Designing a minibinder against a Cytophagales nucleotidyltransferase

The target is a nucleotidyltransferase from Cytophagales, or possibly one domain of it, and the binder is a 71-residue miniprotein.

Target sequence: MEYNRAILDIFAIFNSSSVNYLIVGGTAVAYYGYSRKSTNNAGKATNKPDLDFWYNPSYENYFKLLNALEQLGKDVTEYREDPSPDPKNSFFRLEFDDYTLDLLPRIKAPLKFNASFAKKNISQYEDIEIPFISLEDLIQDKETFPRQKDINDIEHLRKF

Starting design: MIKEKVKKFKAKRPDGTIKNVTAYGRKVKGKIYIYIDDHDDETNEKFTLEEIKNLDETTLKVVEEIIAYLQ

Computed backbone of the complex, before any changes:
């Protein structure tokens, strides 16, 4: 897989901030050898890739996530000063010029983060470690309340 | 600027099993808040200083150390 500089900076910053996360969604499907165009929620093709990260919604990881977002240039003061953060229900959608970053505290499958994280597939791009959800857990997530595109993804993923 | 302290430790549940815990203390606008992760159940809970009395003995001891640091 090829990544532009902006996406590589995200991986590097999350790694240096010690954020525990997994790449899920369409980027993970592409990693396992099946590529499709990014679509919006209405199914329309877009030119702007979506990155979907499933993050560990512990308080510890959430505060590390805020550090990473600050390094990416986002103003996180509001979140740092909130005395009652709720990481398990904190979904972020961050717009950048070249991509959209979705940060998810959970996926559709009834999987615990730590078990999936132990099974991660680490890809190395240059000196940057890139953590992907396992193929097994990716398929299970797509099998959970599947849309037609998820059924198509499963069929292709199982051919490998 | 947020003053904070974190401690990771093991605590015993009433049933004898061990839980892996992170306690995170933060001082936000002069008030201390305690945030507890149970990594084995993957649950979390926030406590004010008035609420910490309900913590198990091991966790409370660790949290009291964090509070002393932040004061």
């Amino acid at each position: 897989m090829e990544y532009n500089r902006a996406i590589l900076d995200i991986f590097a910053i999350f790694n240096s901030s010690s954020v525990n996360y997994l790449i899920v969604g369409g980027t993970a499907v592409a990693y396992y050898g099946y590529s499709r165009k990014s679509t919006n929620n209405a199914g329309k093709a877009t030119n702007k890739p979506d990155l979907d990260f499933w993050y560990n919604p512990s308080y510890e990881n959430y505060f590390k996530l805020l550090n990473a977002l600050e390094q990416l240039g986002k103003d996180v003061t509001e979140y740092r000063e909130d005395p009652s953060p709720d990481p398990k229900n904190s979904f972020f959608r961050l717009e950048f010029d070249d991509y959209t970053l979705d940060l998810l505290p959970r996926i559709k499958a009834p999987l615990k983060f730590n078990a999936s994280f132990a099974k991660k597939n680490i890809s190395q791009y240059e000196d940057i470690e890139i953590p992907f959800i396992s193929l097994e857990d990716l398929i299970q997530d797509k099998e959970t309340f599947p849309r037609q595109k998820d059924i198509n993804d499963i069929e292709h993923l199982r051919k490998f | 600027m947020i003053k904070e302290k974190v401690k990771k430790f093991k605590a015993k549940r009433p049933d004898g099993t061990i839980k892996n815990v992170t306690a995170y203390g933060r001082k936000v606008k002069g008030k201390i808040y305690i945030y507890i992760d149970d990594h084995d159940d993957e649950t979390n809970e926030k406590f004010t200083l008035e609420e910490i009395k309900n913590l198990d003995e091991t966790t409370l001891k660790v949290v009291e150390e964090i509070i002393a640091y932040l004061q």

The starting design lays a four-stranded sheet against the target. The binder's Lys8 forms a salt bridge with the target's Glu60, while its Tyr24, Arg26 and Tyr35 gather around the target's Phe63. Further along, binder Asp37 and Glu42 hydrogen-bond to the target's backbone, the former at Tyr59 and Glu60, the latter at Phe113 and Asn114.

All structures and outcomes here are computed, not measured. Each candidate adds mutations to the baseline, the best design so far, and mutated residues always belong to the binder.

1. Applied to the starting design, Val6 to Leu with Asn44 to Thr is predicted to favor binding. On strand 1, the longer leucine reaches the target's Glu60, with which valine has no steady contact. On strand 4, threonine gives up a hydrogen bond to the target's Pro57 backbone but keeps Tyr59 and adds Lys88. Binder Ile2 also settles against the target's Arg80 and Glu81. The extra packing plausibly outweighs the lost bond, and both mutations enter the baseline.

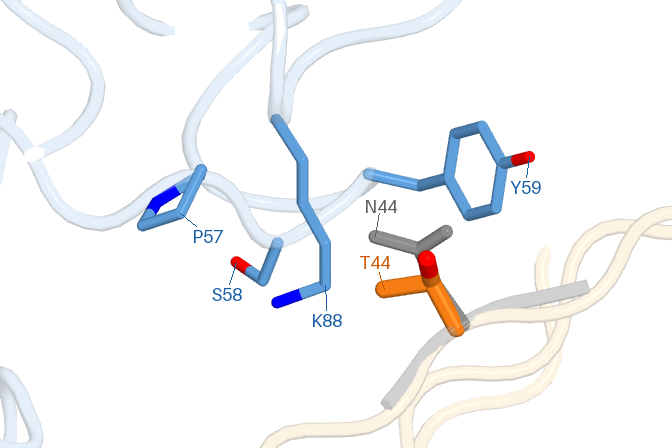
Asn44 to Thr near the target's Pro57, Tyr59 and Lys88, with the old side chain gray, the new one orange and target residues blue. These views use one predicted model apiece and draw its polar contacts as dashes; the description keeps to bonds found in a majority of the models.

2. In comparison to the baseline, the binder carrying Tyr24 to Phe and Glu42 to Trp shows a large loss of predicted affinity. Phenylalanine on strand 2 still rests on the target's Phe63. Tryptophan on strand 4, however, loses glutamate's hydrogen bonds to the backbone of the target's Phe113 and Asn114, and binder Asp41 loses its bond to the target's Lys112. The bulky ring is the likelier culprit, though it is not tested alone.

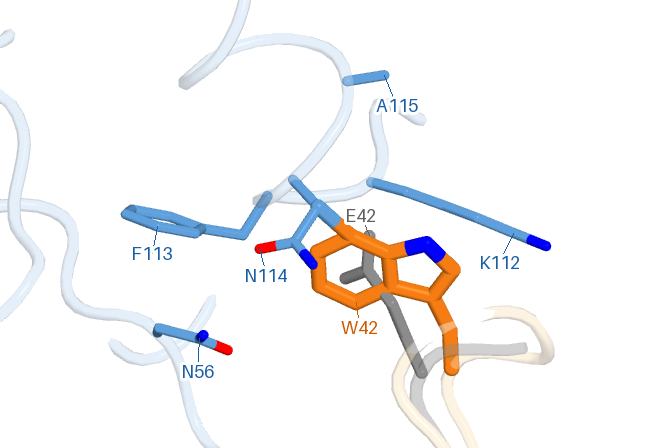
Glu42 to Trp beside the target's Lys112, Phe113 and Asn114.

3. Judged against the baseline, Glu42 to Ile with Lys46 to Tyr confers greatly diminished binding in the model. Isoleucine loses the hydrogen bonds to the target's Lys88, Phe113 and Asn114, while tyrosine, also on strand 4, touches Ser84 as lysine does. Binder Thr22 and Asp41 lose hydrogen bonds too, so the damage may extend beyond the mutated sites.

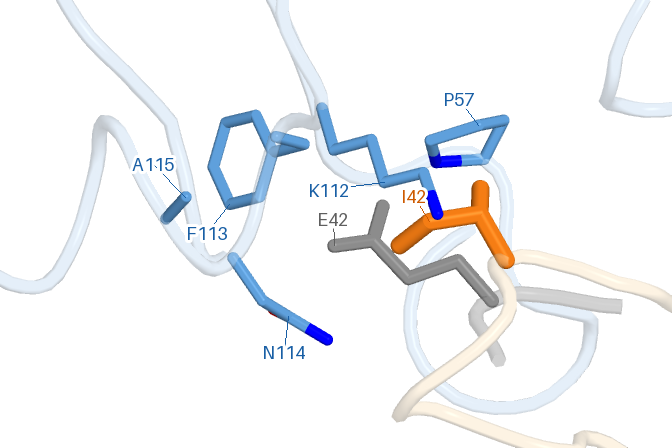
Glu42 to Ile with the target's Lys112 through Ala115.

4. Predicted binding under Ile2 to Val and Ile36 to Val is impaired. Shortening residue 2, in the N-terminal loop, removes its packing against the target's Arg80 and Glu81. Residue 36, on strand 3, only grazes the target's Tyr59 in either form. Lost reach is a reasonable explanation, but removing a methyl group at 36 could also loosen the binder's fold.

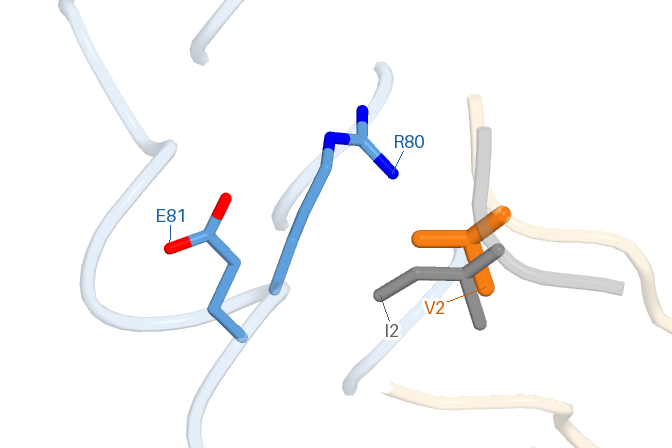
Ile2 to Val next to the target's Arg80 and Glu81.

5. His39 to Asn together with Glu65 to Lys is expected to improve binding. Loop residue 39 bonds to the target's Asn114 through its own backbone, which either side chain allows. Residue 65, on helix 2, has no lasting contact with the target, and some contacts elsewhere disappear. The contacts do not explain this gain. Both mutations are carried forward.

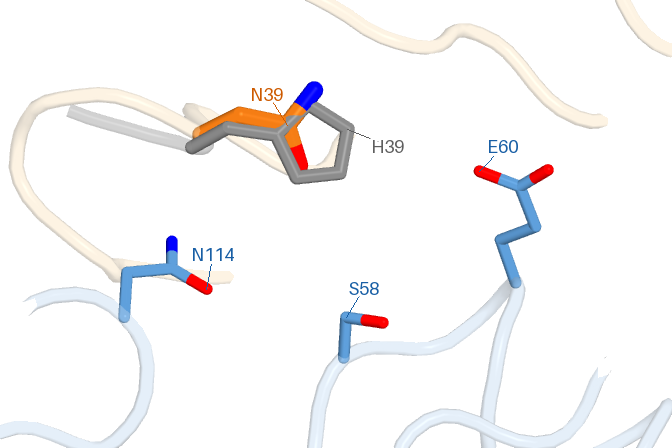
His39 to Asn with the target's Ser58, Glu60 and Asn114.

6. Applied to the baseline, Lys8 to Leu with Glu42 to Gln strongly disfavors predicted binding. Leucine on strand 1 cannot form the salt bridge to the target's Glu60 and makes no steady contact in its place. Glutamine keeps the hydrogen bonds of residue 42 and adds one to the target's Asn56, but leaves Lys112. Each mutation removes a charge near an opposite one, so either could be responsible.

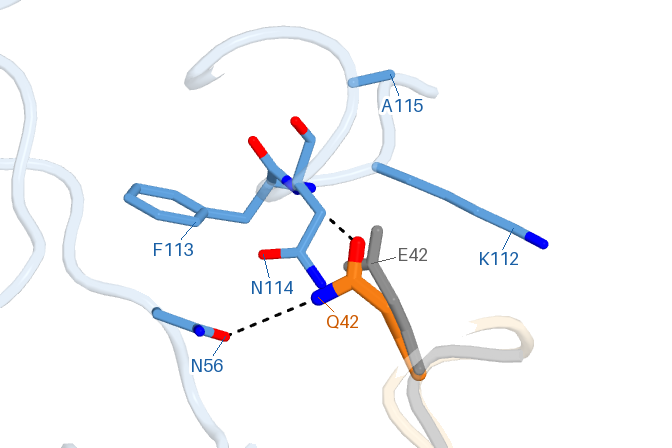
Glu42 to Gln near the target's Asn56, Lys112, Phe113 and Asn114.

7. The binder carrying Val28 to Ile and Glu45 to Tyr shows much lower computed affinity than the baseline. The whole binder shifts on the target, and residue 28, on strand 2, trades the target's Glu81 for Pro83. Residue 45, on strand 4, hardly meets the target's Tyr59 before or after. These small local differences do not reveal what drives the shift.

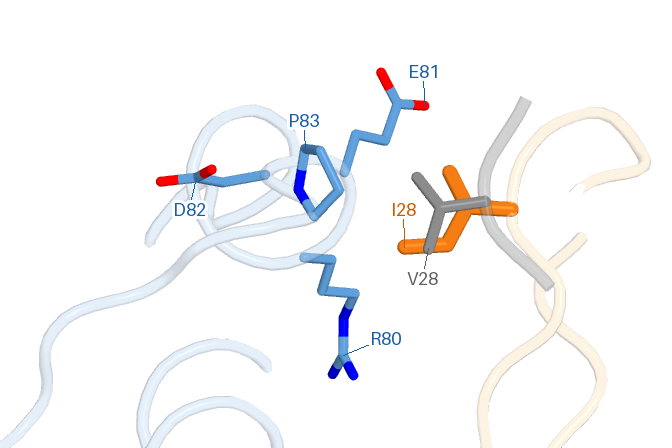
Val28 to Ile alongside the target's Arg80 through Pro83.

8. Judged against the baseline, Tyr35 to Phe with Lys46 to Leu confers diminished predicted binding. On strand 3, phenylalanine keeps the ring packing against the target's Tyr59 and Pro85, but lacks the hydroxyl that bonds to the Pro83 backbone. Leucine preserves the contact with the target's Ser84. The missing hydroxyl is therefore the more likely cause.

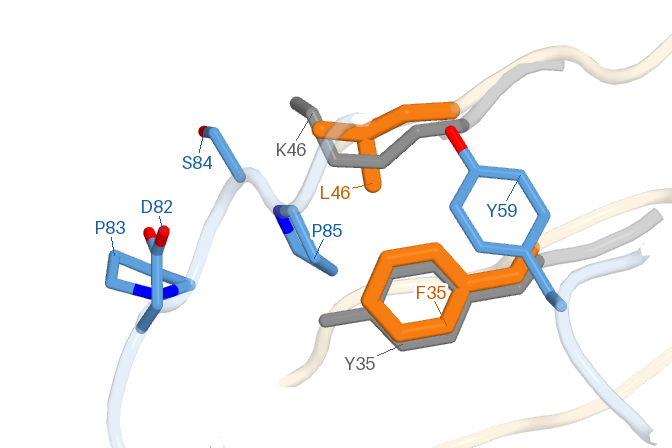
Tyr35 to Phe and Lys46 to Leu with the target's Tyr59 and Asp82 through Pro85.

9. Modelled binding under Ile36 to Val and Glu45 to Phe is weakened. Both positions remain at the fringe of the target's Tyr59, so the contacts offer no explanation. Valine at 36 and an aromatic ring at 45 have each now appeared in two losing candidates, which may point to effects within the binder.

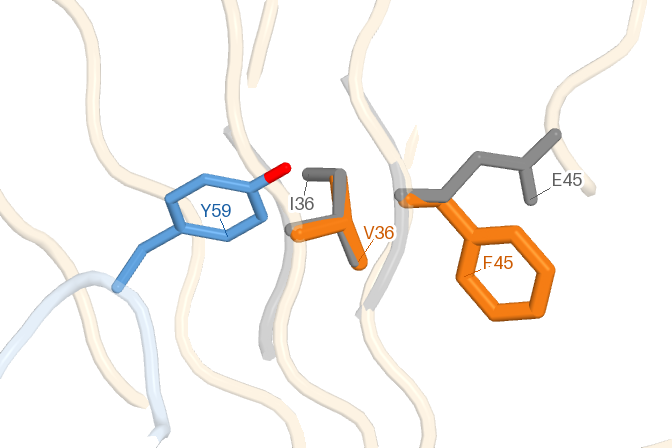
Ile36 to Val and Glu45 to Phe near the target's Tyr59.

10. Tyr24 to Ile with Val28 to Ile probably improves binding, according to the prediction. Where tyrosine meets only the target's Phe63, isoleucine packs against Tyr59, Glu60 and Phe63. Ile28 spans the target's Glu81 and Pro83, and binder Tyr35 regains contact with Phe63. Branched aliphatic side chains suit a strand and seem to fit closely here. Both join the baseline. Ile28 also appears in candidate 7, so its failure there presumably depends on the surrounding sequence.

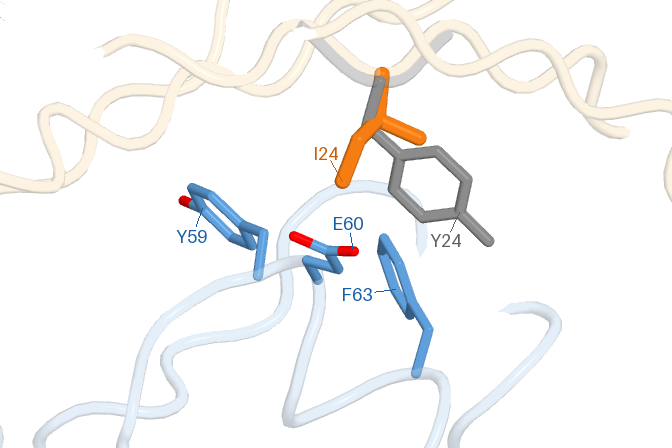
Tyr24 to Ile against the target's Tyr59, Glu60 and Phe63.

11. Applied to the baseline, Glu45 to Asp with Lys46 to Ile is roughly binding-neutral in the model. Isoleucine loses lysine's hydrogen bond to the target's Ser84, but still packs there and adds Tyr59, perhaps an even trade. Aspartate remains peripheral. Neither mutation is kept.

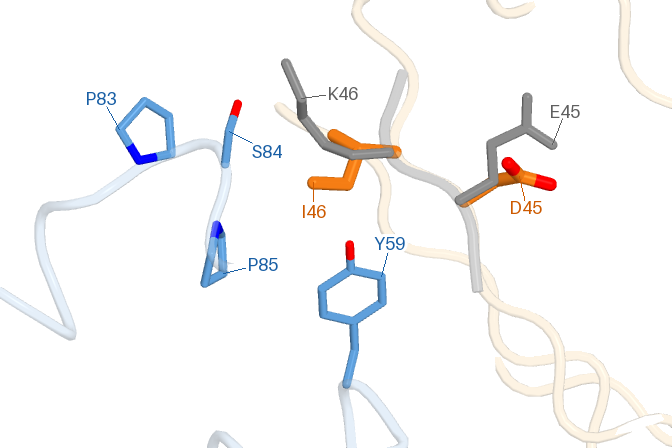
Lys46 to Ile and Glu45 to Asp with the target's Tyr59, Pro83, Ser84 and Pro85.

12. In comparison to the baseline, the binder carrying Ile24 to Trp and Asp41 to Glu shows a loss of predicted affinity. The longer glutamate reaches from its loop to form a salt bridge with the target's Lys112. However, tryptophan loses the target's Tyr59, while binder Ile2 and Tyr35 lose Arg80 and Phe63, respectively. The large ring may disturb more packing than the new bridge repays.

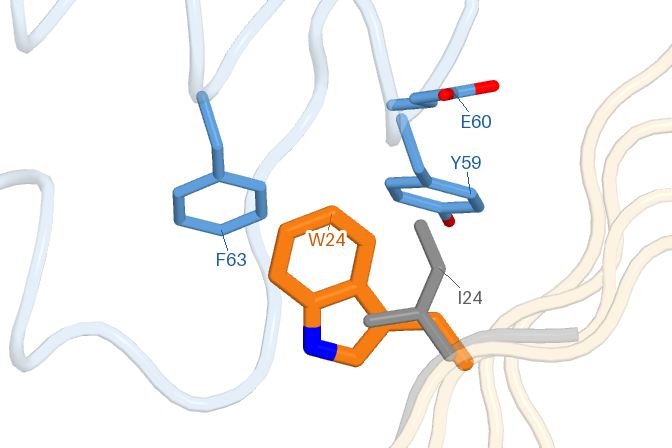
Ile24 to Trp at the target's Tyr59, Glu60 and Phe63.

13. Judged against the baseline, Ile2 to Leu with Glu4 to Asp confers essentially no change in predicted binding. Leucine keeps the target's Arg80 but not Glu81, and residue 4, on strand 1, gives up only a marginal contact with Phe63. Unlike valine, leucine still reaches the target, which may be enough. The baseline stays.

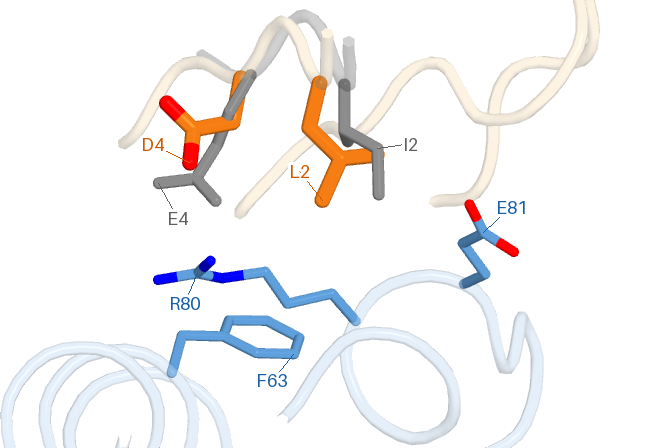
Ile2 to Leu and Glu4 to Asp near the target's Phe63, Arg80 and Glu81.

14. Predicted binding under Tyr35 to Asp and Glu42 to Gln is severely impaired. The complex has no reliable placement, so new contacts cannot be read. In the baseline, Tyr35 packs on the target's Tyr59, Phe63, Pro83 and Pro85, a largely nonpolar patch that should suit a small charged group poorly. Gln42 also occurs in candidate 6 and may share the blame.

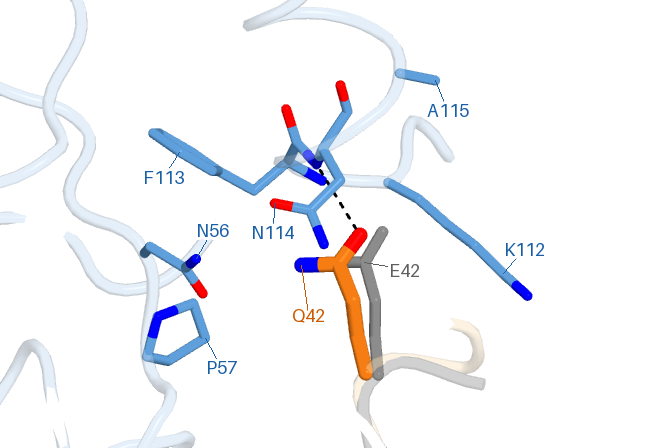
Glu42 to Gln with the target's Asn56, Pro57 and Lys112 through Ala115.

15. Arg26 to Lys with Ile36 to Met probably makes little difference to modelled binding. Lysine on strand 2 keeps the packing on the target's Phe63 but loses the hydrogen bond to the Arg80 backbone, suggesting that the long aliphatic stem matters more than that bond. Methionine stays at the margin of the target's Tyr59. Neither is adopted.

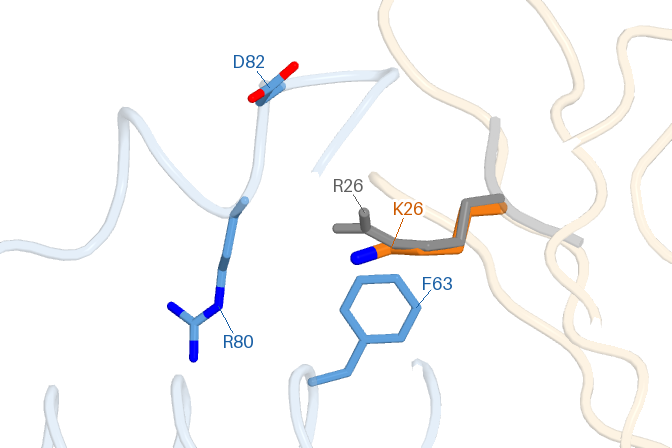
Arg26 to Lys with the target's Phe63, Arg80 and Asp82.

16. Applied to the baseline, Glu42 to Leu with Glu45 to Lys is predicted to be about binding-neutral. Leucine loses the hydrogen bonds to the target's Phe113 and Asn114, yet retains its own backbone bond to Lys88 and its packing on Lys112 and Asn114. Lys45 makes almost no contact. Unless it masks a cost, glutamate's charge and side-chain bonds are dispensable, so their loss alone cannot explain the earlier failures involving position 42. The baseline is unchanged.

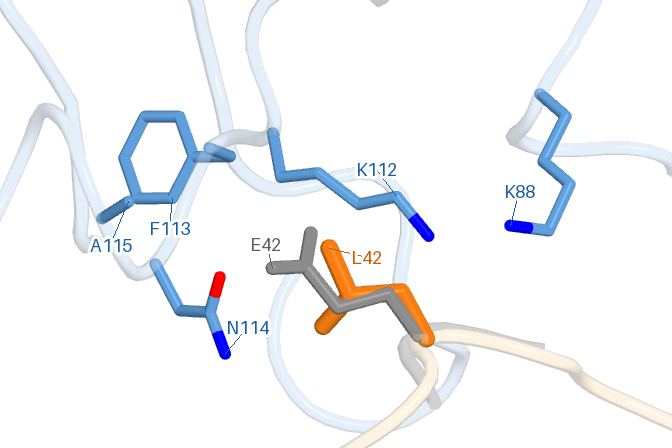
Glu42 to Leu among the target's Lys88 and Lys112 through Ala115.

The best design overall is candidate 10, which carries Val6 to Leu, Tyr24 to Ile, Val28 to Ile, His39 to Asn, Asn44 to Thr and Glu65 to Lys. Its interface is modelled with confidence, and it is predicted to bind far better than the starting design.

Final design: MIKEKLKKFKAKRPDGTIKNVTAIGRKIKGKIYIYIDDNDDETTEKFTLEEIKNLDETTLKVVEKIIAYLQ

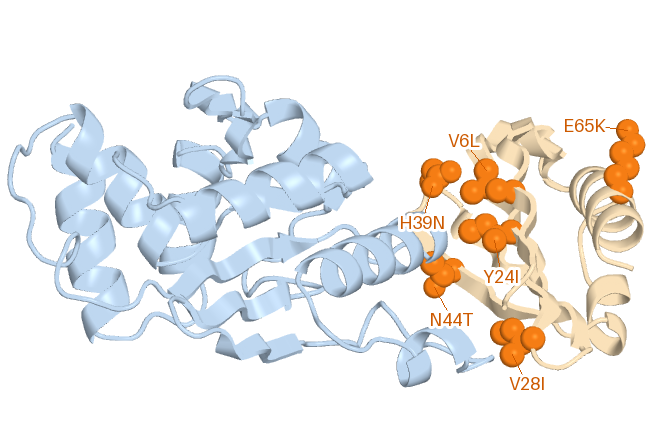
The final complex, with the target pale blue, the binder pale orange and side chains that differ from the start as orange spheres.

What does this target want? Since mutations come in pairs, preferences at single positions are inferences. The predictions favor close packing over the target's Tyr59, Glu60, Phe63 and Arg80 to Pro85, supplied by binder Leu6, Ile24, Ile28 and Thr44, with isoleucine or leucine at 2 and arginine or lysine at 26. They favor keeping Tyr35 for both its ring and its hydroxyl, and Lys8 opposite the target's Glu60. Binder Asp37 retains its bonds to the target's backbone in the final design but is never varied. Position 42 accepts glutamate or, apparently, leucine, and position 46 lysine or isoleucine.

The predictions argue against tryptophan at 24, aspartate at 35, valine at 2 or 36, aromatic rings at 45, and tryptophan, isoleucine or glutamine at 42.